# Tuning an antibody Fv against a STAS/SEC14 domain protein

The target was a STAS/SEC14 domain-containing protein from Sphingomonadales: MPHSVSHSIQFDAERKLLDLRIGGLVSPEDAAWIGEELRAAIRALGPDVGKHVTLYDASGVHVVPQETVELIKSTLDNPAVRALWARKVAFVVSTALARLQAQRLREVRPDIGIFDDRAEAIAWLMEE

The starting Fv, numbered sequentially along each chain, was: VH: EVQLQQSGAELVRPGALVKLSCKASGFDITNSFMHWVKQRPEQGLELIGWIKPDFGLIIYDPKFQDKASITADTSSNTAYLQLSSLTSEDTAVYYCARNVRFALEYWGQGTTLTVSS VL: DIKMTQSPSSMSASLGESVTITCKASRDIFNEISWYQQKPWKSPKTLIYYGSKLEDGVPSRFSGSGSGQDYSLTISSLESDDTATYYCLQLTVEGATFGSGTKLELK

Modelled complex:
């Protein structure tokens, strides 16, 4: 194991909130797998798909490889994945580099919220 | 150390029902993709289905939809495969495995099921 | 439904040679493929995941390659311990399909 990526996915049914926490080194293959697990969680939502909001708490990630950013962008742009998009998406980041990388995802999904505070991100996700 | 310990060999008659077990150690099946695989010499490896307990998802290959029932007991960290209405076609080795990174990365030792009159 | 066409079904090769086993998918599978070695009476052992990533503890003479629909496992510098059956697997939460297997024997 050349790195120590960590993640968790939880769903808050009351808030319809998919809560993803990510930390450590996130290779492209790690991002692909985490995305696959997230899509399984979305399938479990049944009729709530598209009514949910998603939080990507990446405060434990300093920076990811360029290739990881490109993989995430291409995944979001895939029509099959686009059909599963949340109503709102927020990222929580803790470094200037991670913030810039999250901003690049707006090239595919312009309405992504980017925050350095988890509580602010959640409050924003709950807004209409 | 990750291990998947499967239940012992079974010799059963046609029409019977059997429940195979797969006890995990070194990880929590609650947040894992746990798969069951059938192997007959002439047919190679076949996926039966999988369970992701924390998401409440159980998915079967269509061939096994009416044959198999997959469950998990998270308190004992054990996955189960129940096979019903057994015939000679069900004679095989059955494996449990954990899916990580698009691969069945950890395998149990297999359980041999023999359906014999 | 993804069809995985694995070839050849069997092969013989000499110690020290290189061999290549192929799997062709019926549609693009985006590196969602893994390769396994199975010896008689044993569980399959993962060699390669995500198209080309080498599993920890697997010798570097095993390599995976490919993209789109076409993927390969190459075993270089064959050793006697490499006598086994090899399988590819396409695996996602939407479905899974094993290749039919390739039996490798050393001359």
């Amino acid at each position: 194991m050349p790195h120590s990526v960590s993640h968790s996915i939880q769903f808050d049914a009351e808030r319809k909130l998919l809560d993803l926490r990510i930390g450590g080194l996130v290779s492209p293959e790690d991002a692909a797998w985490i995305g696959e697990e997230l899509r399984a969680a979305i399938r479990a939502l049944g009729p709530d798909v598209g009514k949910h909001v998603t939080l990507y708490d990446a405060s434990g990630v300093h920076v990811v490889p360029q290739e990881t950013v490109e993989l995430i962008k291409s995944t979001l742009d895939n029509p099959a994945v686009r059909a599963l998009w949340a109503r709102k998406v927020a990222f929580v980041v803790s470094t200037a580099l991670a913030r810039l990388q999250a901003q690049r995802l707006r090239e595919v999904r312009p309405d992504i919220g980017i925050f350095d505070d988890r509580a602010e991100a959640i409050a924003w996700l709950m807004e209409e | 150390e990750v291990q998947l310990q499967q239940s012992g060999a079974e010799l059963v008659r046609p029409g019977a029902l059997v429940k195979l077990s797969c006890k995990a150690s070194g990880f929590d099946i609650t947040n894992s993709f746990m798969h069951w695989v059938k192997q007959r010499p002439e047919q190679g490896l076949e996926l039966i289905g999988w369970i992701k307990p924390d998401f409440g998802l159980i998915i079967y290959d269509p061939k096994f939809q009416d044959k198999a029932s997959i469950t998990a007991d998270t308190s004992s960290n054990t996955a189960y495969l129940q096979l019903s209405s057994l015939t000679s076609e069900d004679t095989a080795v059955y494996y449990c495995a954990r899916n990580v990174r698009f691969a069945l990365e950890y395998w149990g030792q297999g359980t041999t099921l023999t359906v014999s009159s | 439904d993804i069809k995985m066409t694995q070839s050849p079904s069997s092969m013989s090769a000499s110690l020290g040679e290189s061999v290549t086993i192929t799997c062709k998918a019926s549609r693009d599978i985006f590196n969602e493929i893994s390769w396994y070695q199975q010896k008689p009476w044993k569980s399959p052992k993962t060699l390669i995941y995500y198209g080309s990533k080498l599993e920890d503890g697997v010798p570097s003479r095993f390599s995976g390659s490919g993209s789109g629909q076409d993927y390969s496992l190459t075993i270089s510098s064959l050793e006697s311990d490499d006598t086994a059956t090899y399988y590819c697997l396409q695996l996602t939460v939407e479905g899974a399909t094993f290749g039919s297997g390739t039996k490798l024997e050393l001359k």

It sat mainly along one target helix. Heavy-chain aromatics covered target Trp33 and the Ala40/Ala41 patch, while heavy-chain Lys52 and light-chain Lys53 and Glu94 formed salt bridges with target Glu37, Glu29 and Arg43, respectively. All structures and binding outcomes here were calculated, not measured. Each design was compared with the template, the best one so far.

## Design 1

Asparagine went in place of heavy-chain Phe55, aspartate in place of heavy-chain Phe102, and arginine in place of light-chain Glu94. Phe55 had touched target Ile9, Glu37, Ala40 and Ala41; Phe102, target Ala32, Trp33 and Glu36; and Glu94, target Arg43.

Computed binding fell sharply, and no reliable pose emerged. Losing aromatic packing while putting like charges beside target Glu36 and Arg43 was a plausible cause.

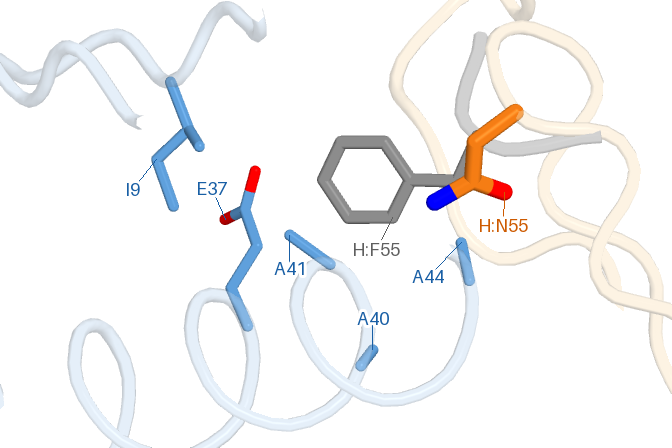
Asparagine (orange) in place of heavy-chain Phe55 (gray), overlaid on the template pose near target Ile9, Glu37 and Ala40 (blue). Only one of the repeated predictions is pictured each time, with dashes for its possible hydrogen bonds; the text follows the consensus of the predictions, so the two can differ.

## Design 2

This design had leucine in place of heavy-chain Phe33 (against target Trp33, Glu37 and Ala40), tyrosine in place of heavy-chain Phe55, and histidine in place of light-chain Thr92 (against target Glu36).

The calculation strongly disfavored it. The pose shifted: Leu33 kept only target Trp33, Tyr55 only target Ile9 and Ala41, and His92 made glancing contact. New contacts near the target's N-terminus apparently could not offset the looser grip on the helix.

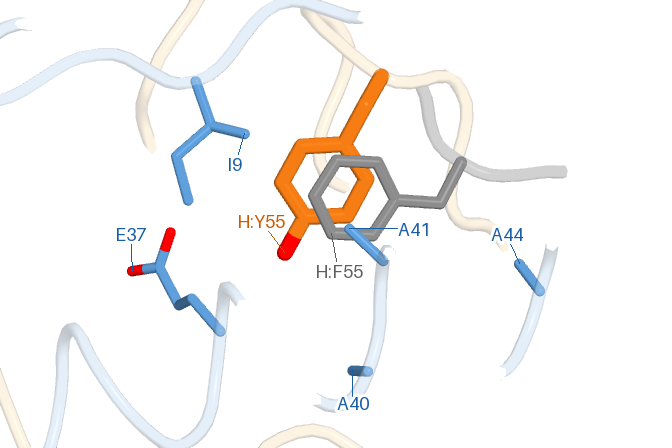
Tyrosine in place of heavy-chain Phe55, near target Ile9 and Ala41.

## Design 3

Leucine went in place of both heavy-chain Phe55, on the alanine patch, and light-chain Ile33, with alanine in place of light-chain Gly51. Neither light-chain residue had touched the target steadily.

Computed binding dropped steeply. Leu55 reached only target Ala41, and heavy-chain Lys52 stopped packing on target Glu37. The light-chain swaps still made no steady contact, though they may have disturbed their loops.

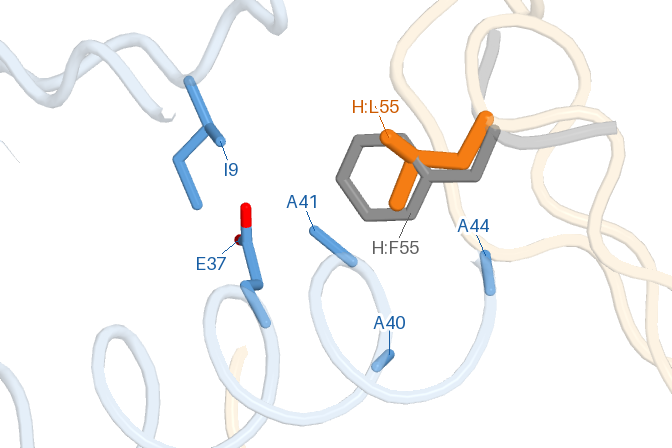
Leucine in place of heavy-chain Phe55, near target Ala40 and Ala41.

## Design 4

Glutamate went in place of heavy-chain Asn99 and light-chain Tyr50, and proline in place of heavy-chain Val100. Asn99 had rested on target Trp33, Val100 had grazed it, and Tyr50 had covered target Glu29 and Ala32.

This was heavily disfavored by the calculation, which found no dependable pose. Added acids probably suited this acidic surface poorly, and proline may have distorted CDR-H3.

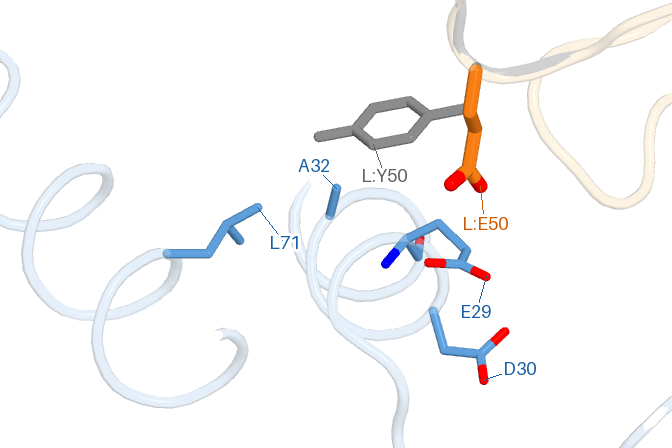
Glutamate in place of light-chain Tyr50, overlaid on the template pose near target Glu29 and Ala32.

## Design 5

Arginine went in place of heavy-chain Phe55 and light-chain Lys53, the partner of target Glu29. Isoleucine went in place of heavy-chain Val100, at the edge of target Trp33.

Computed binding went far down, leaving the pose uncertain. A charged arginine on the nonpolar alanine patch was the likeliest suspect, though it was not tested alone.

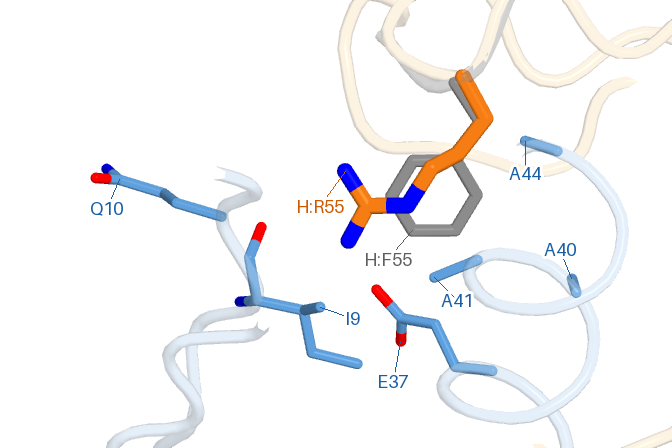
Arginine in place of heavy-chain Phe55, overlaid on the template pose near target Glu37, Ala40 and Ala41.

## Design 6

The swaps were leucine in place of heavy-chain Phe55, lysine in place of heavy-chain Ala103 (no steady target contact), and aspartate in place of light-chain Glu94 (paired with target Arg43).

Computed binding went up, and this became the template. Leu55 covered target Ala40, Ala41 and Ala44. Asp94 kept the salt bridge to target Arg43, which heavy-chain Leu57 now also touched, while Lys103 made no steady contact. Since design 3 also carried Leu55, its fit seemed to depend on the accompanying swaps.

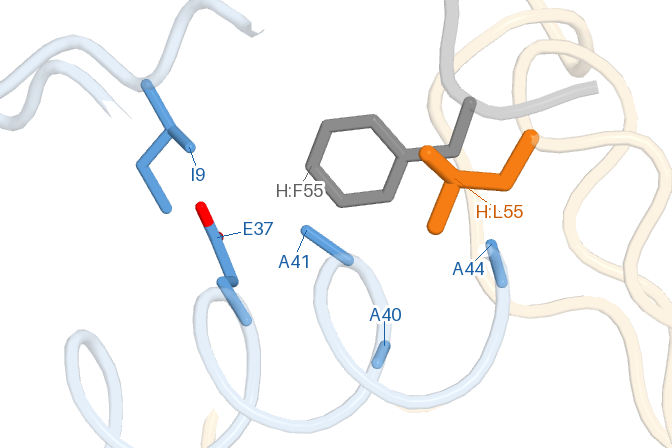
Leucine in place of heavy-chain Phe55, near target Ala40, Ala41 and Ala44.

## Design 7

Lysine went in place of heavy-chain Arg101, which in the new template lay on target Trp33 and bridged to target Glu29 and Asp30. The light chain took histidine in place of Tyr49, which skimmed target Glu29, and asparagine in place of Tyr50, on target Glu29 and Ala32.

The result was a large fall in computed binding, without a trustworthy pose. Charge was largely preserved, so losing the flat guanidinium and tyrosine surfaces may have mattered.

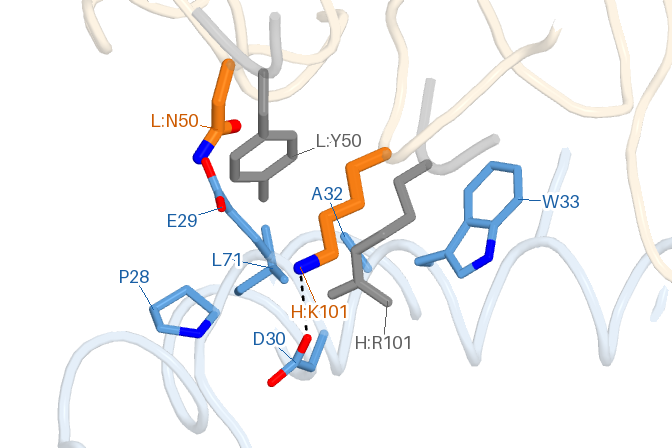
Lysine in place of heavy-chain Arg101 and asparagine in place of light-chain Tyr50, near target Glu29, Asp30 and Trp33.

## Design 8

Valine went in place of heavy-chain Phe102, which had spanned target Ala32, Trp33 and Glu36. The light chain took phenylalanine in place of Tyr50, on target Glu29 and Ala32, and asparagine in place of Thr92, on target Glu36.

Computed binding went down. Phe50 kept its contacts and added target Pro28, but Val102 held only target Trp33 and Asn92 scarcely reached target Glu36. Valine may have been too short.

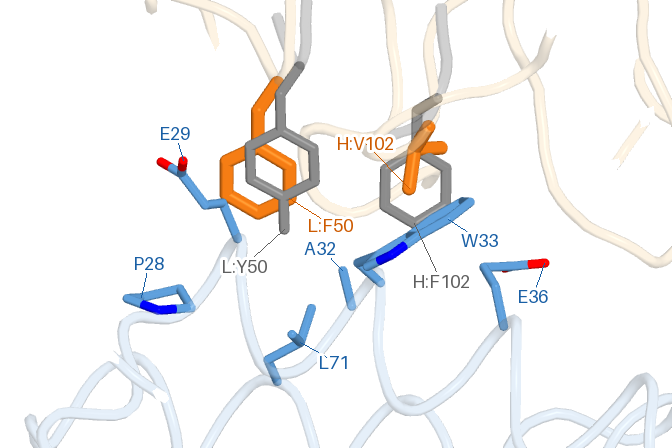
Phenylalanine in place of light-chain Tyr50 and valine in place of heavy-chain Phe102, near target Pro28, Ala32 and Trp33.

## Design 9

Beside target Trp33, the heavy chain took glutamine in place of Asn99 and glutamate in place of Val100. Lysine went in place of light-chain Asn31, which had no steady contact.

Computed binding was essentially unchanged, so the template stayed. Gln99 only brushed target Trp33, and neither new charge engaged the target steadily, suggesting fairly tolerant positions.

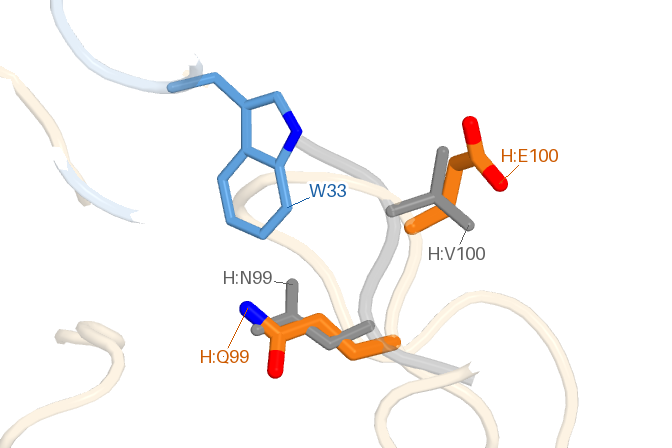
Glutamine in place of heavy-chain Asn99 and glutamate in place of heavy-chain Val100, near target Trp33.

## Design 10

Tryptophan went in place of heavy-chain Leu55, on the alanine patch, and phenylalanine in place of salt-bridging heavy-chain Arg101. Arginine went in place of light-chain Val93, which packed against target Glu36 and hydrogen-bonded to it through the backbone.

The calculation strongly disfavored the combination and could not place it reliably. Crowding by tryptophan and the removal of Arg101's charge were both possible causes.

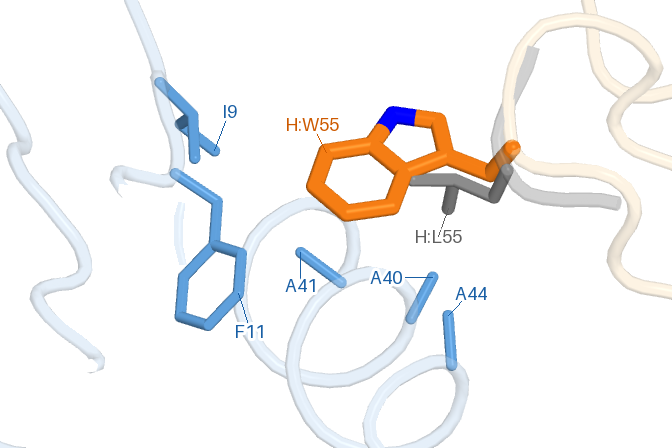
Tryptophan in place of heavy-chain Leu55, overlaid on the template pose near target Ala40, Ala41 and Ala44.

## Design 11

The heavy chain took leucine in place of Asn99 and isoleucine in place of Arg101, both on target Trp33. Arginine went in place of light-chain Glu32, which had sat near like-charged target Glu36.

Down went computed binding, by a wide margin. Leu99 and Ile101 still packed on target Trp33, but the salt bridges to target Glu29 and Asp30 vanished. Arg32 paired with target Glu36 yet approached target Arg39, perhaps trading one repulsion for another.

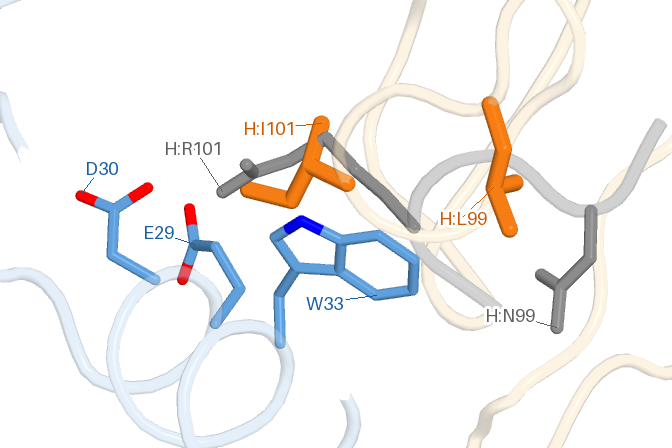
Isoleucine in place of heavy-chain Arg101 and leucine in place of heavy-chain Asn99, near target Glu29, Asp30 and Trp33.

## Design 12

Leucine went in place of heavy-chain Phe102, on target Ala32, Trp33 and Glu36, and in place of light-chain Phe30, which grazed target Ser74 and Asn78. Phenylalanine went in place of light-chain Glu32, beside target Glu36.

The calculation favored this design, making it the template. Phe32 packed on target Ala32 and Glu36, Leu102 kept target Ala32 and Trp33, and Leu30 settled on target Ser74 and Thr75. Heavy-chain Arg101 lost its bridge to target Glu29. Exchanging repulsion for packing probably helped, though no swap was isolated.

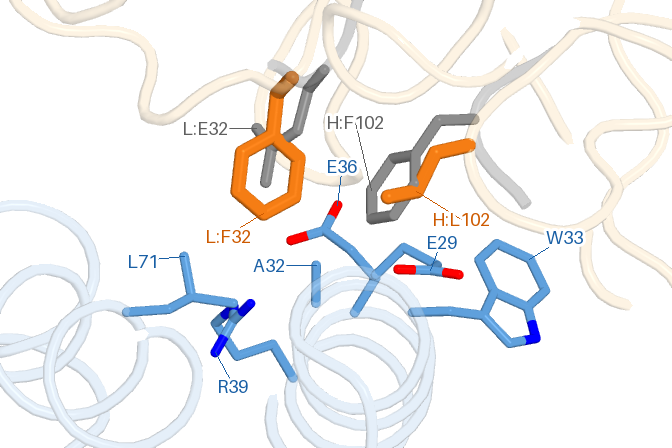
Leucine in place of heavy-chain Phe102 and phenylalanine in place of light-chain Glu32, near target Ala32, Trp33 and Glu36.

## Design 13

Methionine went in place of heavy-chain Leu102, on target Ala32 and Trp33. Isoleucine went in place of light-chain Tyr50, now covering target Pro28, Glu29 and Ala32, and light-chain Thr92, on target Glu36.

Computed binding declined greatly. Met102 traded target Ala32 for Glu36, Ile50 kept only target Glu29, and light-chain packing on target Glu36 thinned. Uncovering target Ala32 likely contributed.

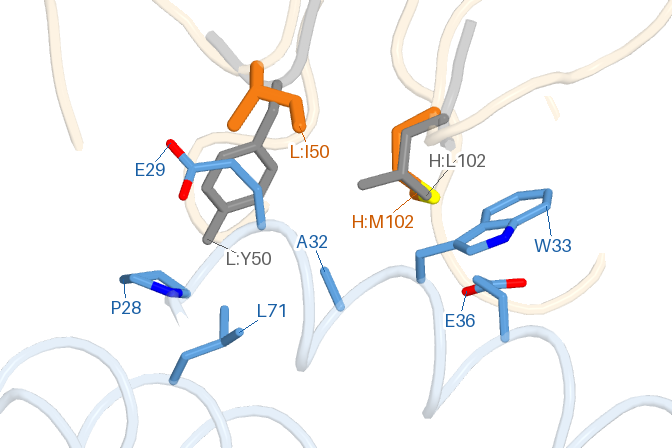
Methionine in place of heavy-chain Leu102 and isoleucine in place of light-chain Tyr50, near target Glu29, Ala32 and Trp33.

## Design 14

The heavy chain took aspartate in place of Leu57, on target Ala40 and Arg43, and isoleucine in place of Leu102, on target Ala32 and Trp33. Asparagine went in place of light-chain Arg27, which skimmed target Asn78.

This was strongly disfavored by the calculation. Asp57 gained a salt bridge to target Arg43, Ile102 kept both contacts, and Asn27 made no steady one. However, the pose shifted, and light-chain Leu30, Phe32 and Tyr50 each lost some packing, possibly outweighing the bridge.

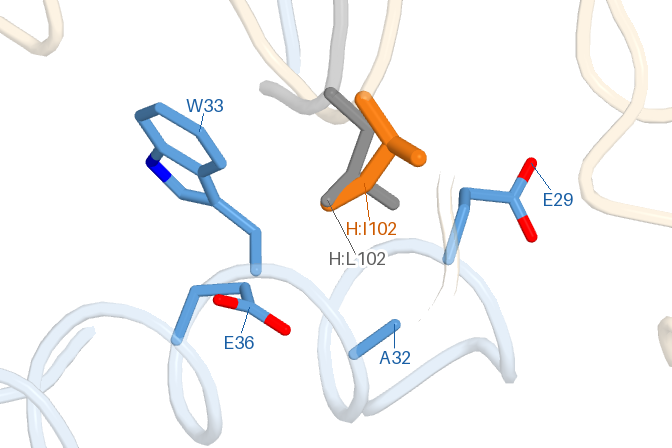
Isoleucine in place of heavy-chain Leu102, near target Ala32 and Trp33.

## What the target wants

Design 12 was best overall, with a confidently modelled interface and predicted binding far above the start. It carried heavy-chain Leu55, Leu102 and Lys103 with light-chain Leu30, Phe32 and Asp94: VH: EVQLQQSGAELVRPGALVKLSCKASGFDITNSFMHWVKQRPEQGLELIGWIKPDLGLIIYDPKFQDKASITADTSSNTAYLQLSSLTSEDTAVYYCARNVRLKLEYWGQGTTLTVSS VL: DIKMTQSPSSMSASLGESVTITCKASRDILNFISWYQQKPWKSPKTLIYYGSKLEDGVPSRFSGSGSGQDYSLTISSLESDDTATYYCLQLTVDGATFGSGTKLELK

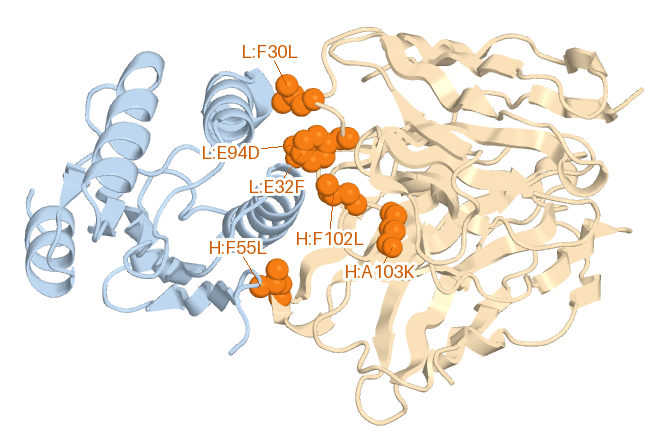
The final complex, target pale blue and binder pale orange, with side chains that differ from the start as orange spheres.

The predictions favored nonpolar cover along the helix: heavy-chain Phe33 and Leu102 on target Trp33, heavy-chain Leu55 and Leu57 on the alanine patch, and light-chain aromatics at 32 and 50 over target Ala32. Light-chain Thr92 and Val93 held target Glu36, and light-chain Leu30 reached target Ser74 and Thr75. Charges were favored where they had partners: heavy-chain Arg101 with target Asp30, light-chain Lys53 with target Glu29, and a light-chain acid at 94 with target Arg43.

Disfavored designs replaced heavy-chain Arg101, put polar or very bulky residues at heavy-chain 55, removed the ring at light-chain 50, or gained a salt bridge while losing packing. Because swaps came in groups, these were patterns in the predictions rather than proven single-residue effects.